Replacements in an antibody Fv against a bacterial VOC family protein

Target, a bacterial VOC family protein: MFDNRKRYLKRGDTMLKSTVPYLFFNGQCKDALAFYSKVLNGEIKDTMTYGEANESVADDPNRIIHAQLEVDGNLFMLSDIPKDDDTMLQDRNVYICFRI

Starting Fv, heavy (H:) and light (L:) chains each numbered sequentially: VH: QVQLVQSGAEVKKPGSSVKVSCKASGGTLSDYTVGWVRQAPGQGLEWVGSVIQFLRIRNYARKFQGRVTITADKSSNIAYMELTSLRFEDTAVYYCARGGHSASSGVIIVNNRGSVVWGQGTTVTVSS VL: QSALTQPPSASGSPGQSVTISCTGTYNDVFKYGYVSWYQQHAGKVPKLMIFEDDERPSGVPDRFSGSKSGNTASLTVSGLQAEDEADYYCSSALFGFRFLVFGGGTKLTVL

Structure prediction before any mutation:
């Protein structure tokens, strides 16, 4: 009677499974993490610098290559661009990641 | 029907460099992650690195840092992987793959709903 | 060396089920990462069988299923067929989607 159409779901029948903002900074990511964690009572997770990732492209190895903030089960991702070049952020510094 | 066609096989000497190309037809690369994966003879898959063109982000596996450069050219629809200071252990098939992160207006679709396209592979042989 | 550990081999008879494991070497490897599974027949390019832990791409039969619990992901192949004989690799994105890692692979033999 009922079929298992969930096993056959076409791309157009998707359900939104998660939404994660991804914020990009030009060297301010560490300060932003501290501020958002305080204001939102969030938990900083999985922080890595360019130096820890052994990424030689960054001007400052203390820049954050990737970090996560969790607030009441909601995830945010944050990063510094590797070089002091605001042109990479001129058009956009926030992306929204959807899992469908 | 996106297809990724890679450049032909290369035979290289130790200490030299190789640059493998990956051209898309029937679709674009600029809005996607393009990854490079290699497989040495009889060995498993190994991620080399990726480019996320619309974010201008390049990420490389630690073991390749300083020796690899991954780029993409939006106008030609070609991605490249260049590996320098070649060693015998770099002998492998190198694959490009177009994966997730389809975005143009600040939106990223993670994993591109499972739509991954692989190139046919490029054999790089490092020998004296 | 890999952050993901797989058994080097697995086997089953036609019609049976086989489960291949993928275990993170750190307890939190999968907390914010998604697991994918790839099938590779000898001499062929890899094919994505499972993404986002348990989703199947279009065209992959439902006898392939994935799961993830804690620090272990699993690929289950039910109704085993001769064509399922291949190498199987798990992979995970680390730090969101910036870095990728593969497990060492599992050779599945159909007896």
């Amino acid at each position: 009677m009922f079929d298992n159409r969930k096993r056959y779901l076409k791309r157009g029948d998707t359900m939104l499974k998660s939404t994660v903002p991804y914020l990009f900074f030009n060297g301010q990511c560490k300060d932003a993490l501290a501020f958002y964690s305080k204001v939102l009572n969030g938990e900083i997770k999985d922080t890595m610098t360019y130096g820890e990732a052994n990424e030689s492209v960054a001007d400052d190895p203390n820049r954050i290559i990737h970090a996560q903030l969790e607030v009441d089960g909601n995830l945010f991702m944050l990063s510094d661009i590797p070089k002091d070049d605001d042109t990479m952020l001129q058009d956009r510094n926030v992306y929204i990641c959807f899992r469908i | 029907q996106v297809q990724l066609v890679q450049s032909g096989a290369e035979v290289k000497k130790p200490g030299s460099s190789v640059k493998v190309s990956c051209k898309a037809s029937g679709g674009t690369l600029s809005d996607y992650t393009v990854g490079w994966v290699r497989q040495a003879p009889g060995q498993g898959l190994e991620w080399v690195g990726s480019v996320i063109q619309f974010l201008r982000i390049r990420n490389y596996a630690r073991k390749f840092q300083g020796r690899v450069t991954i780029t993409a050219d939006k106008s030609s629809n070609i991605a490249y992987m260049e590996l320098t200071s070649l060693r015998f252990e770099d002998t492998a098939v190198y694959y490009c793959a177009r994966g997730g992160h389809s975005a143009s207006s600040g939106v990223i679709i993670v994993n591109n709903r499972g739509s991954v396209v692989w190139g046919q592979g490029t054999t790089v042989t490092v020998s004296s | 060396q890999s952050a993901l550990t797989q058994p080097p081999s697995a086997s089953g008879s036609p019609g049976q089920s086989v489960t291949i494991s993928c275990t993170g070497t750190y307890n939190d490897v999968f907390k914010y990462g998604y697991v994918s599974w790839y099938q590779q027949h000898a001499g062929k390019v890899p094919k994505l069988m499972i993404f986002e832990d348990d989703e199947r791409p279009s065209g992959v039969p439902d006898r392939f299923s994935g799961s993830k619990s804690g620090n272990t992901a699993s690929l289950t192949v039910s109704g085993l067929q001769a064509e399922d004989e291949a190498d199987y690799y798990c992979s995970s994105a680390l730090f969101g989607f910036r870095f990728l890692v593969f497990g060492g692979g599992t050779k599945l033999t159909v007896l």

Every structure here, and every gain, loss or lack of change, is a computed estimate rather than a measurement.

1. H:S105->G with L:F95->Y was predicted to be helpful. In CDR-L3, the tyrosine kept the phenylalanine's contacts with target M48 and H66 and also reached D46, so its hydroxyl may suit that polar loop. In CDR-H3, the serine had grazed target R92, and the glycine grazed Y95 as well. Neither replacement could be credited alone, and both entered the incumbent.

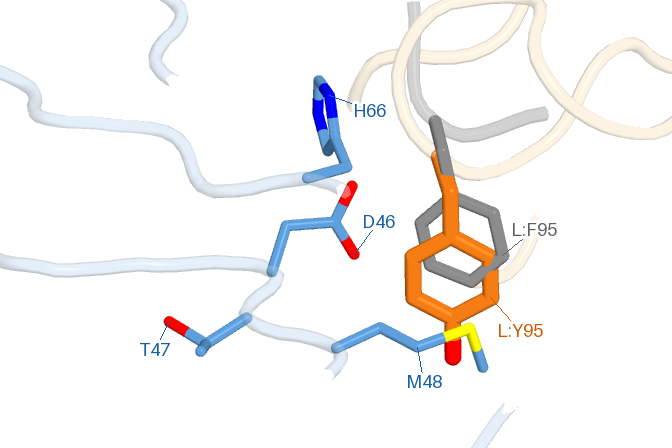
L:F95->Y beside target D46, T47, M48 and H66, with the old side chain gray, the new one orange and the target's residues blue. The close-ups each come from a single predicted structure, whose polar contacts are dashed; the text goes by what most predictions agree on, which may be fewer bonds.

2. H:V110->I with H:R113->Y, both in CDR-H3, was predicted to be harmful. The isoleucine kept the backbone hydrogen bond to target F98 and added one to I100, while its side chain stayed against R99 and traded F98 for C97. The arginine had rested on target I100, but the tyrosine found no lasting partner, a possible source of the loss. The incumbent stayed.

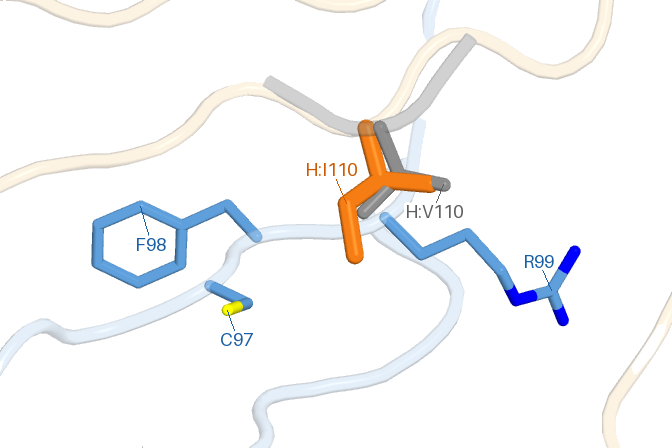
H:V110->I with target C97, F98 and R99.

3. Pairing the reversion H:G105->S with H:R113->Y was also predicted to be harmful. This time the tyrosine did lie against target I100, so losing that contact could not explain both tyrosine mutants. The serine grazed only target R92, and H:F54 lost a backbone hydrogen bond to target Y95, although H:Q65 gained a bond to the backbone of target N54. Neither replacement was kept.

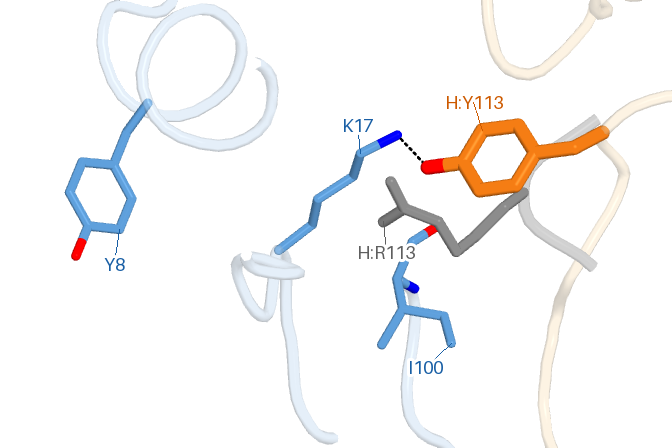
H:R113->Y with target Y8, K17 and I100.

4. H:R113->L with L:Y95->R was predicted to be neutral. The leucine let go of target I100. The new arginine covered target D46, M48 and H66 as the tyrosine had, and formed a salt bridge with D46. That charge pairing may have offset losses elsewhere, including the hydrogen bond from L:Y34 to target R99. The incumbent was unchanged.

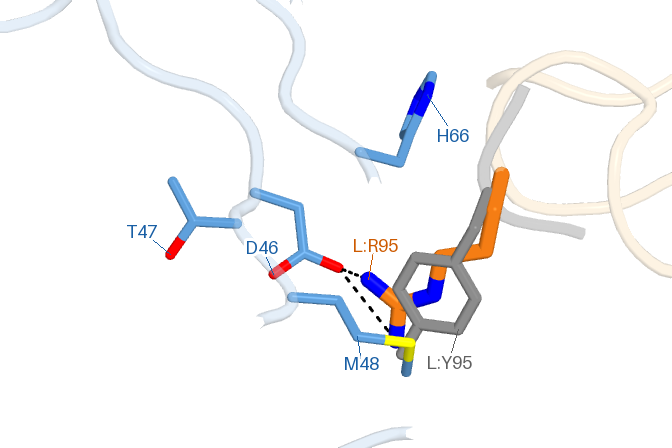
L:Y95->R among target D46, T47, M48 and H66.

5. The prediction for H:T33->L with H:V110->I was that they would be helpful. The isoleucine retained the valine's contacts with target F98 and R99 and extended to C97, plausibly filling more space along that strand. Position H:33, in CDR-H1, had no stable target contact before or after, so any effect there was probably indirect. Elsewhere, H:I57 met target F24 and L:Y95 met target T47. Both replacements were carried forward, though mutant 2 cautioned against crediting the isoleucine alone.

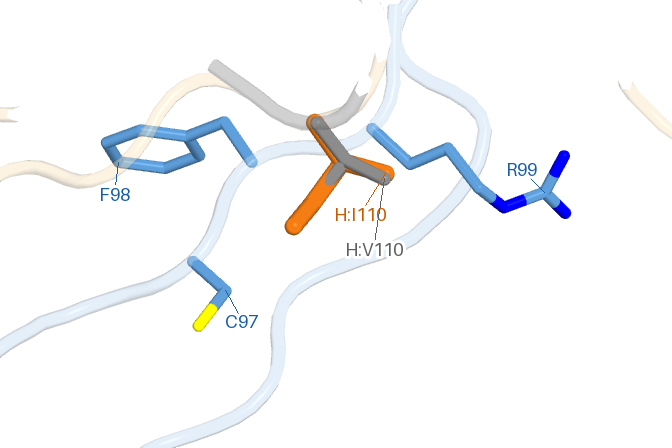
H:V110->I alongside target C97, F98 and R99.

6. L:Y34->F with L:Y95->E was predicted to be very harmful. Without its hydroxyl, L:34 in CDR-L1 still touched target R99 but could not hydrogen-bond to it. The glutamate gave up the tyrosine's seat on target D46, T47, M48 and H66, and only brushed H66, M77 and R99. Repulsion from D46 was a plausible cause, since uncharged and positive residues had sat comfortably there. The Fv also shifted on the target, and the mutant was dropped.

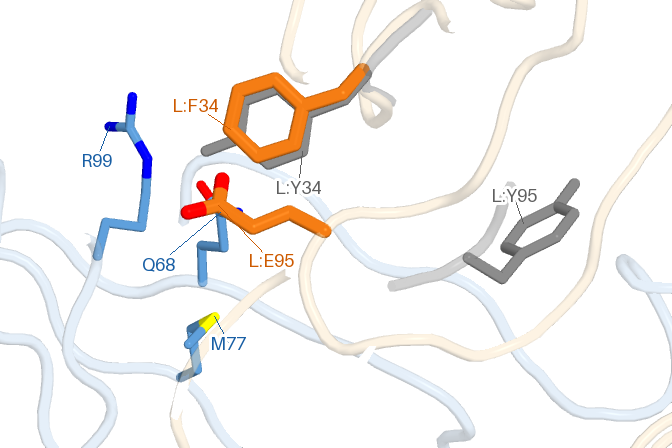
L:Y95->E and L:Y34->F with target Q68, M77 and R99, the old binder overlaid on the new pose.

7. H:I109->V together with L:F99->W was likewise predicted to be very harmful. The shorter valine in CDR-H3 held target I100 but no longer reached F98. In CDR-L3, the tryptophan left target I65 for A53, and nearby L:G96 lost its backbone hydrogen bond to target H66. The larger ring may have unsettled that loop. Both were discarded.

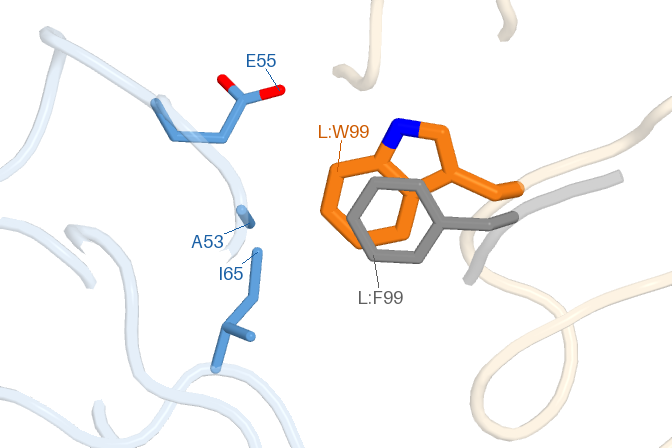
L:F99->W with target A53, E55 and I65.

8. For L:Y34->K with L:F97->V, the predicted effect was strongly harmful. The lysine remained against target R99 but replaced a hydrogen bond with a likely unfavorable meeting of positive charges. The valine in CDR-L3 seemed too short to reach target Y22, which the phenylalanine had touched. A new salt bridge from L:K31 to target D46 did not rescue the mutant, and the incumbent stood.

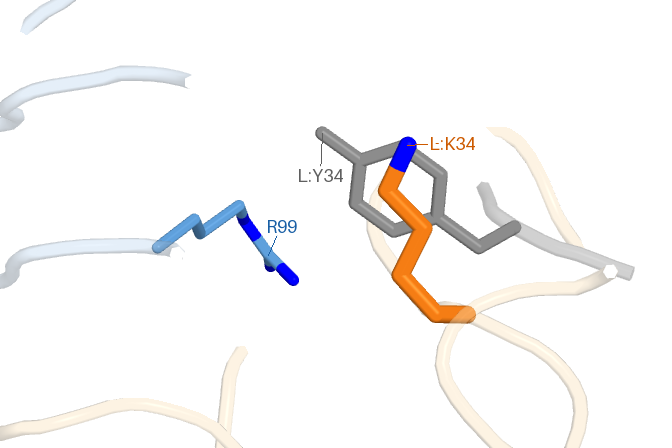
L:Y34->K next to target R99.

9. H:G106->E with L:G96->N was predicted to be very harmful. The glutamate preserved the CDR-H3 backbone pairing with target I96. The asparagine touched target M77 but lost the glycine's backbone bond to H66. Glycine permits backbone shapes that other residues resist, so either loop may have been strained. Despite new backbone bonds between CDR-H3 and target I100, neither replacement was kept.

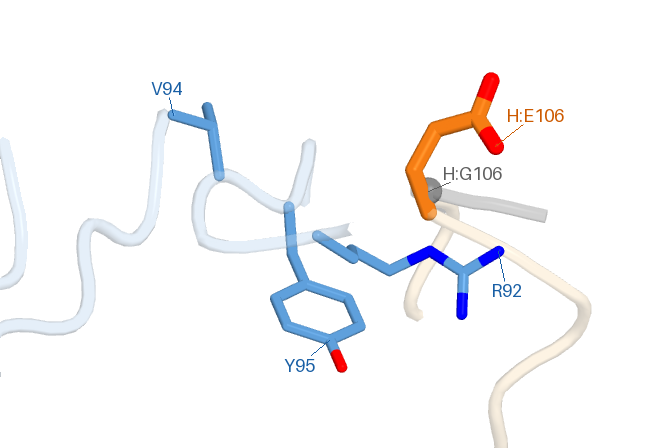
H:G106->E with target R92, V94 and Y95.

10. H:R56->N with H:R113->M came out as harmful in the prediction. In CDR-H2, the long arginine had lain against target M88, which the shorter asparagine scarcely reached. The methionine exchanged a faint contact with target I100 for contact with T14. Reduced cover of M88 may have mattered, as may the separation of H:I57 from target F24. The incumbent remained.

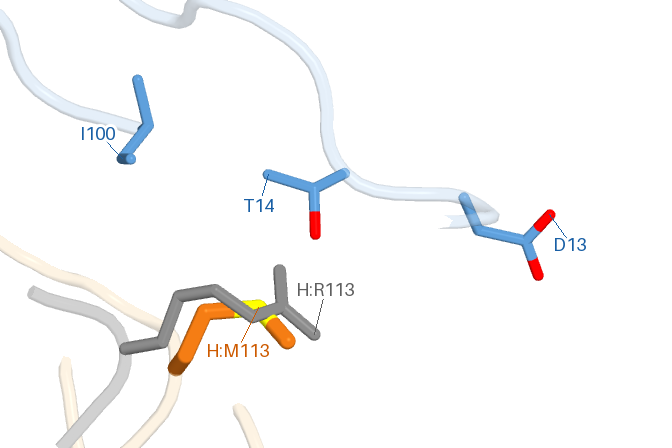
H:R113->M with target D13, T14 and I100.

11. L:Y32->F with L:F99->L was predicted to be harmful. The new phenylalanine in CDR-L1 kept target D46 but lost K45, perhaps because a ring without a hydroxyl suits that charged patch less well. The leucine moved from target I65 to A53, as the tryptophan had, suggesting that phenylalanine fitted I65 better than either. The mutant was set aside.

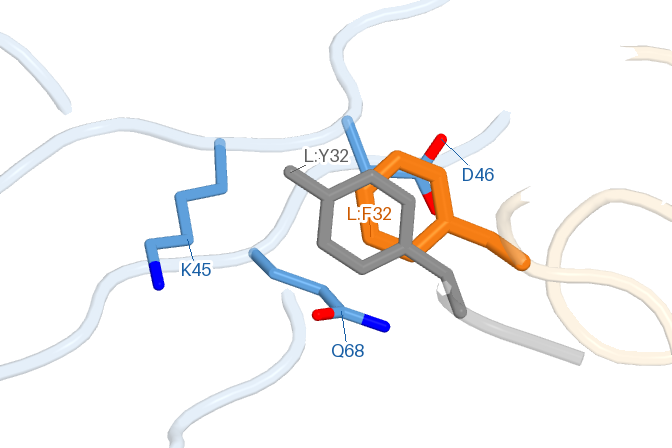
L:Y32->F with target K45, D46 and Q68.

12. H:F54->V with H:N111->D was predicted to be helpful. The valine in CDR-H2 gave up only a marginal contact with target Y95. In CDR-H3, the aspartate settled against target I100, where the asparagine had no regular partner. Its neighbor H:I110 gained a backbone bond to I100 while losing side-chain contact with C97 and F98. Longer strand pairing may have contributed, although similar bonds had not saved mutants 2 and 9. Both replacements joined the incumbent.

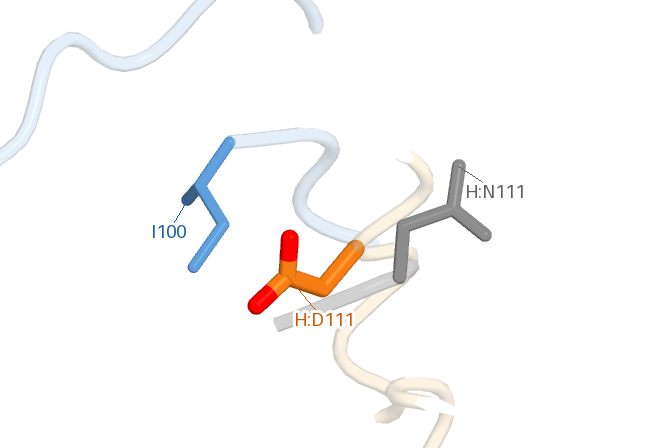
H:N111->D beside target I100.

13. L:Y34->R with L:E52->R was predicted to be severely harmful. The tyrosine had hydrogen-bonded to target R99, and the CDR-L2 glutamate had formed salt bridges with K17 and R99. All of that disappeared: L:R34 had no persistent contact, and L:R52 merely skimmed target D13 and I100. Placing positive charges opposite a positive patch was the likely problem. The incumbent was retained.

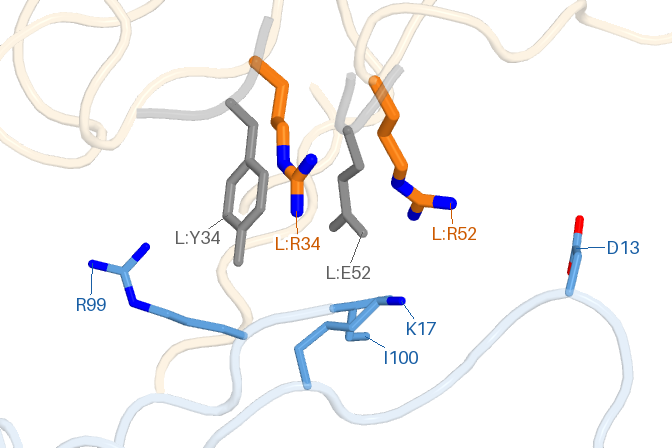
L:E52->R and L:Y34->R with target D13, K17, R99 and I100.

14. The reversion H:I110->V, combined with L:G96->F, was predicted to be harmful. The valine kept the isoleucine's backbone bonds to target F98 and I100 and its contact with R99. The phenylalanine reached target Y22, M77 and C97 but, like the earlier asparagine, forfeited the backbone bond to H66. H:R56 also left target M88, and H:Q65 left target E55. The added bulk may have nudged the Fv out of place, and neither replacement was adopted.

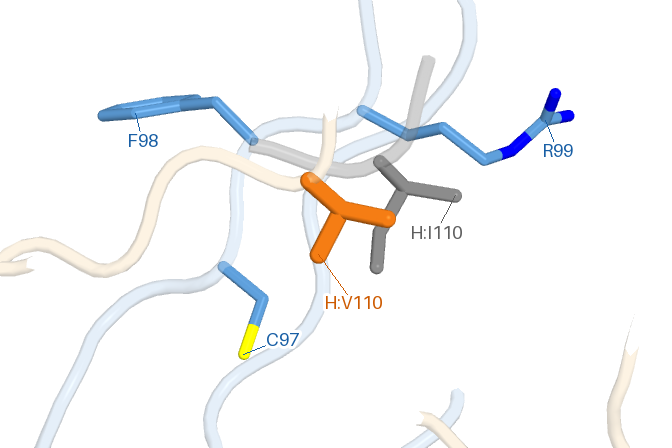
H:I110->V with target C97, F98 and R99.

15. H:I108->L with H:I109->V, both in CDR-H3, was predicted to be harmless, with no clear gain. The leucine kept the backbone bonds to target I96 and F98 and the contact with C97, while swapping Y95 for Y22. The valine again lost target F98 and held I100. Its tolerance here suggested that the tryptophan had been the larger problem in mutant 7. The incumbent stayed.

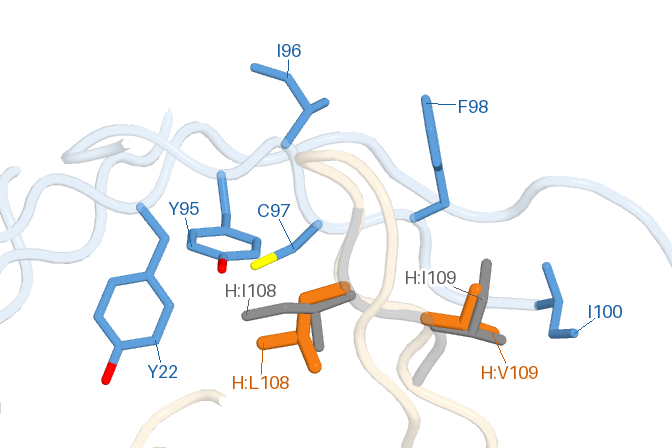
H:I108->L and H:I109->V with target Y22, Y95, I96, C97, F98 and I100.

The best design overall was mutant 12, carrying H:T33->L, H:F54->V, H:S105->G, H:V110->I, H:N111->D and L:F95->Y. It was predicted to be far better than the start, with moderate confidence in its modelled interface.

Final Fv: VH: QVQLVQSGAEVKKPGSSVKVSCKASGGTLSDYLVGWVRQAPGQGLEWVGSVIQVLRIRNYARKFQGRVTITADKSSNIAYMELTSLRFEDTAVYYCARGGHSASGGVIIIDNRGSVVWGQGTTVTVSS VL: QSALTQPPSASGSPGQSVTISCTGTYNDVFKYGYVSWYQQHAGKVPKLMIFEDDERPSGVPDRFSGSKSGNTASLTVSGLQAEDEADYYCSSALYGFRFLVFGGGTKLTVL

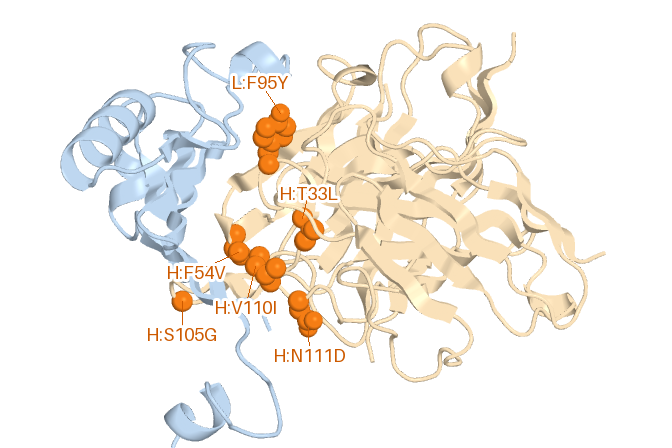
The whole final complex, with the target pale blue, the binder pale orange and side chains that differ from the start as orange spheres.

Since every mutant paired replacements, the preferences at single positions remain inferences. The predictions favored a CDR-H3 that runs along target I96 to I100, with backbone hydrogen bonds from H:G106, H:I108 and H:I110. Aliphatic side chains suited H:108 to H:110, with some latitude in shape, and the best design had aspartate at H:111. In CDR-H2, they favored the long H:R56 against target M88.

On the light chain, the predictions favored L:Y34 as a hydrogen-bond partner for target R99 and an acidic L:E52 facing K17 and R99. Near target K45, D46 and M48 they favored tyrosines at L:32 and L:95, with arginine tolerated at the latter. Glycine at L:96 preserved the backbone bond to target H66, and mutants replacing L:F97 or L:F99 fared worse. The things to avoid were positive charge opposite target K17 and R99, negative charge at L:95 beside target D46, and any side chain at L:96 that costs the bond to target H66.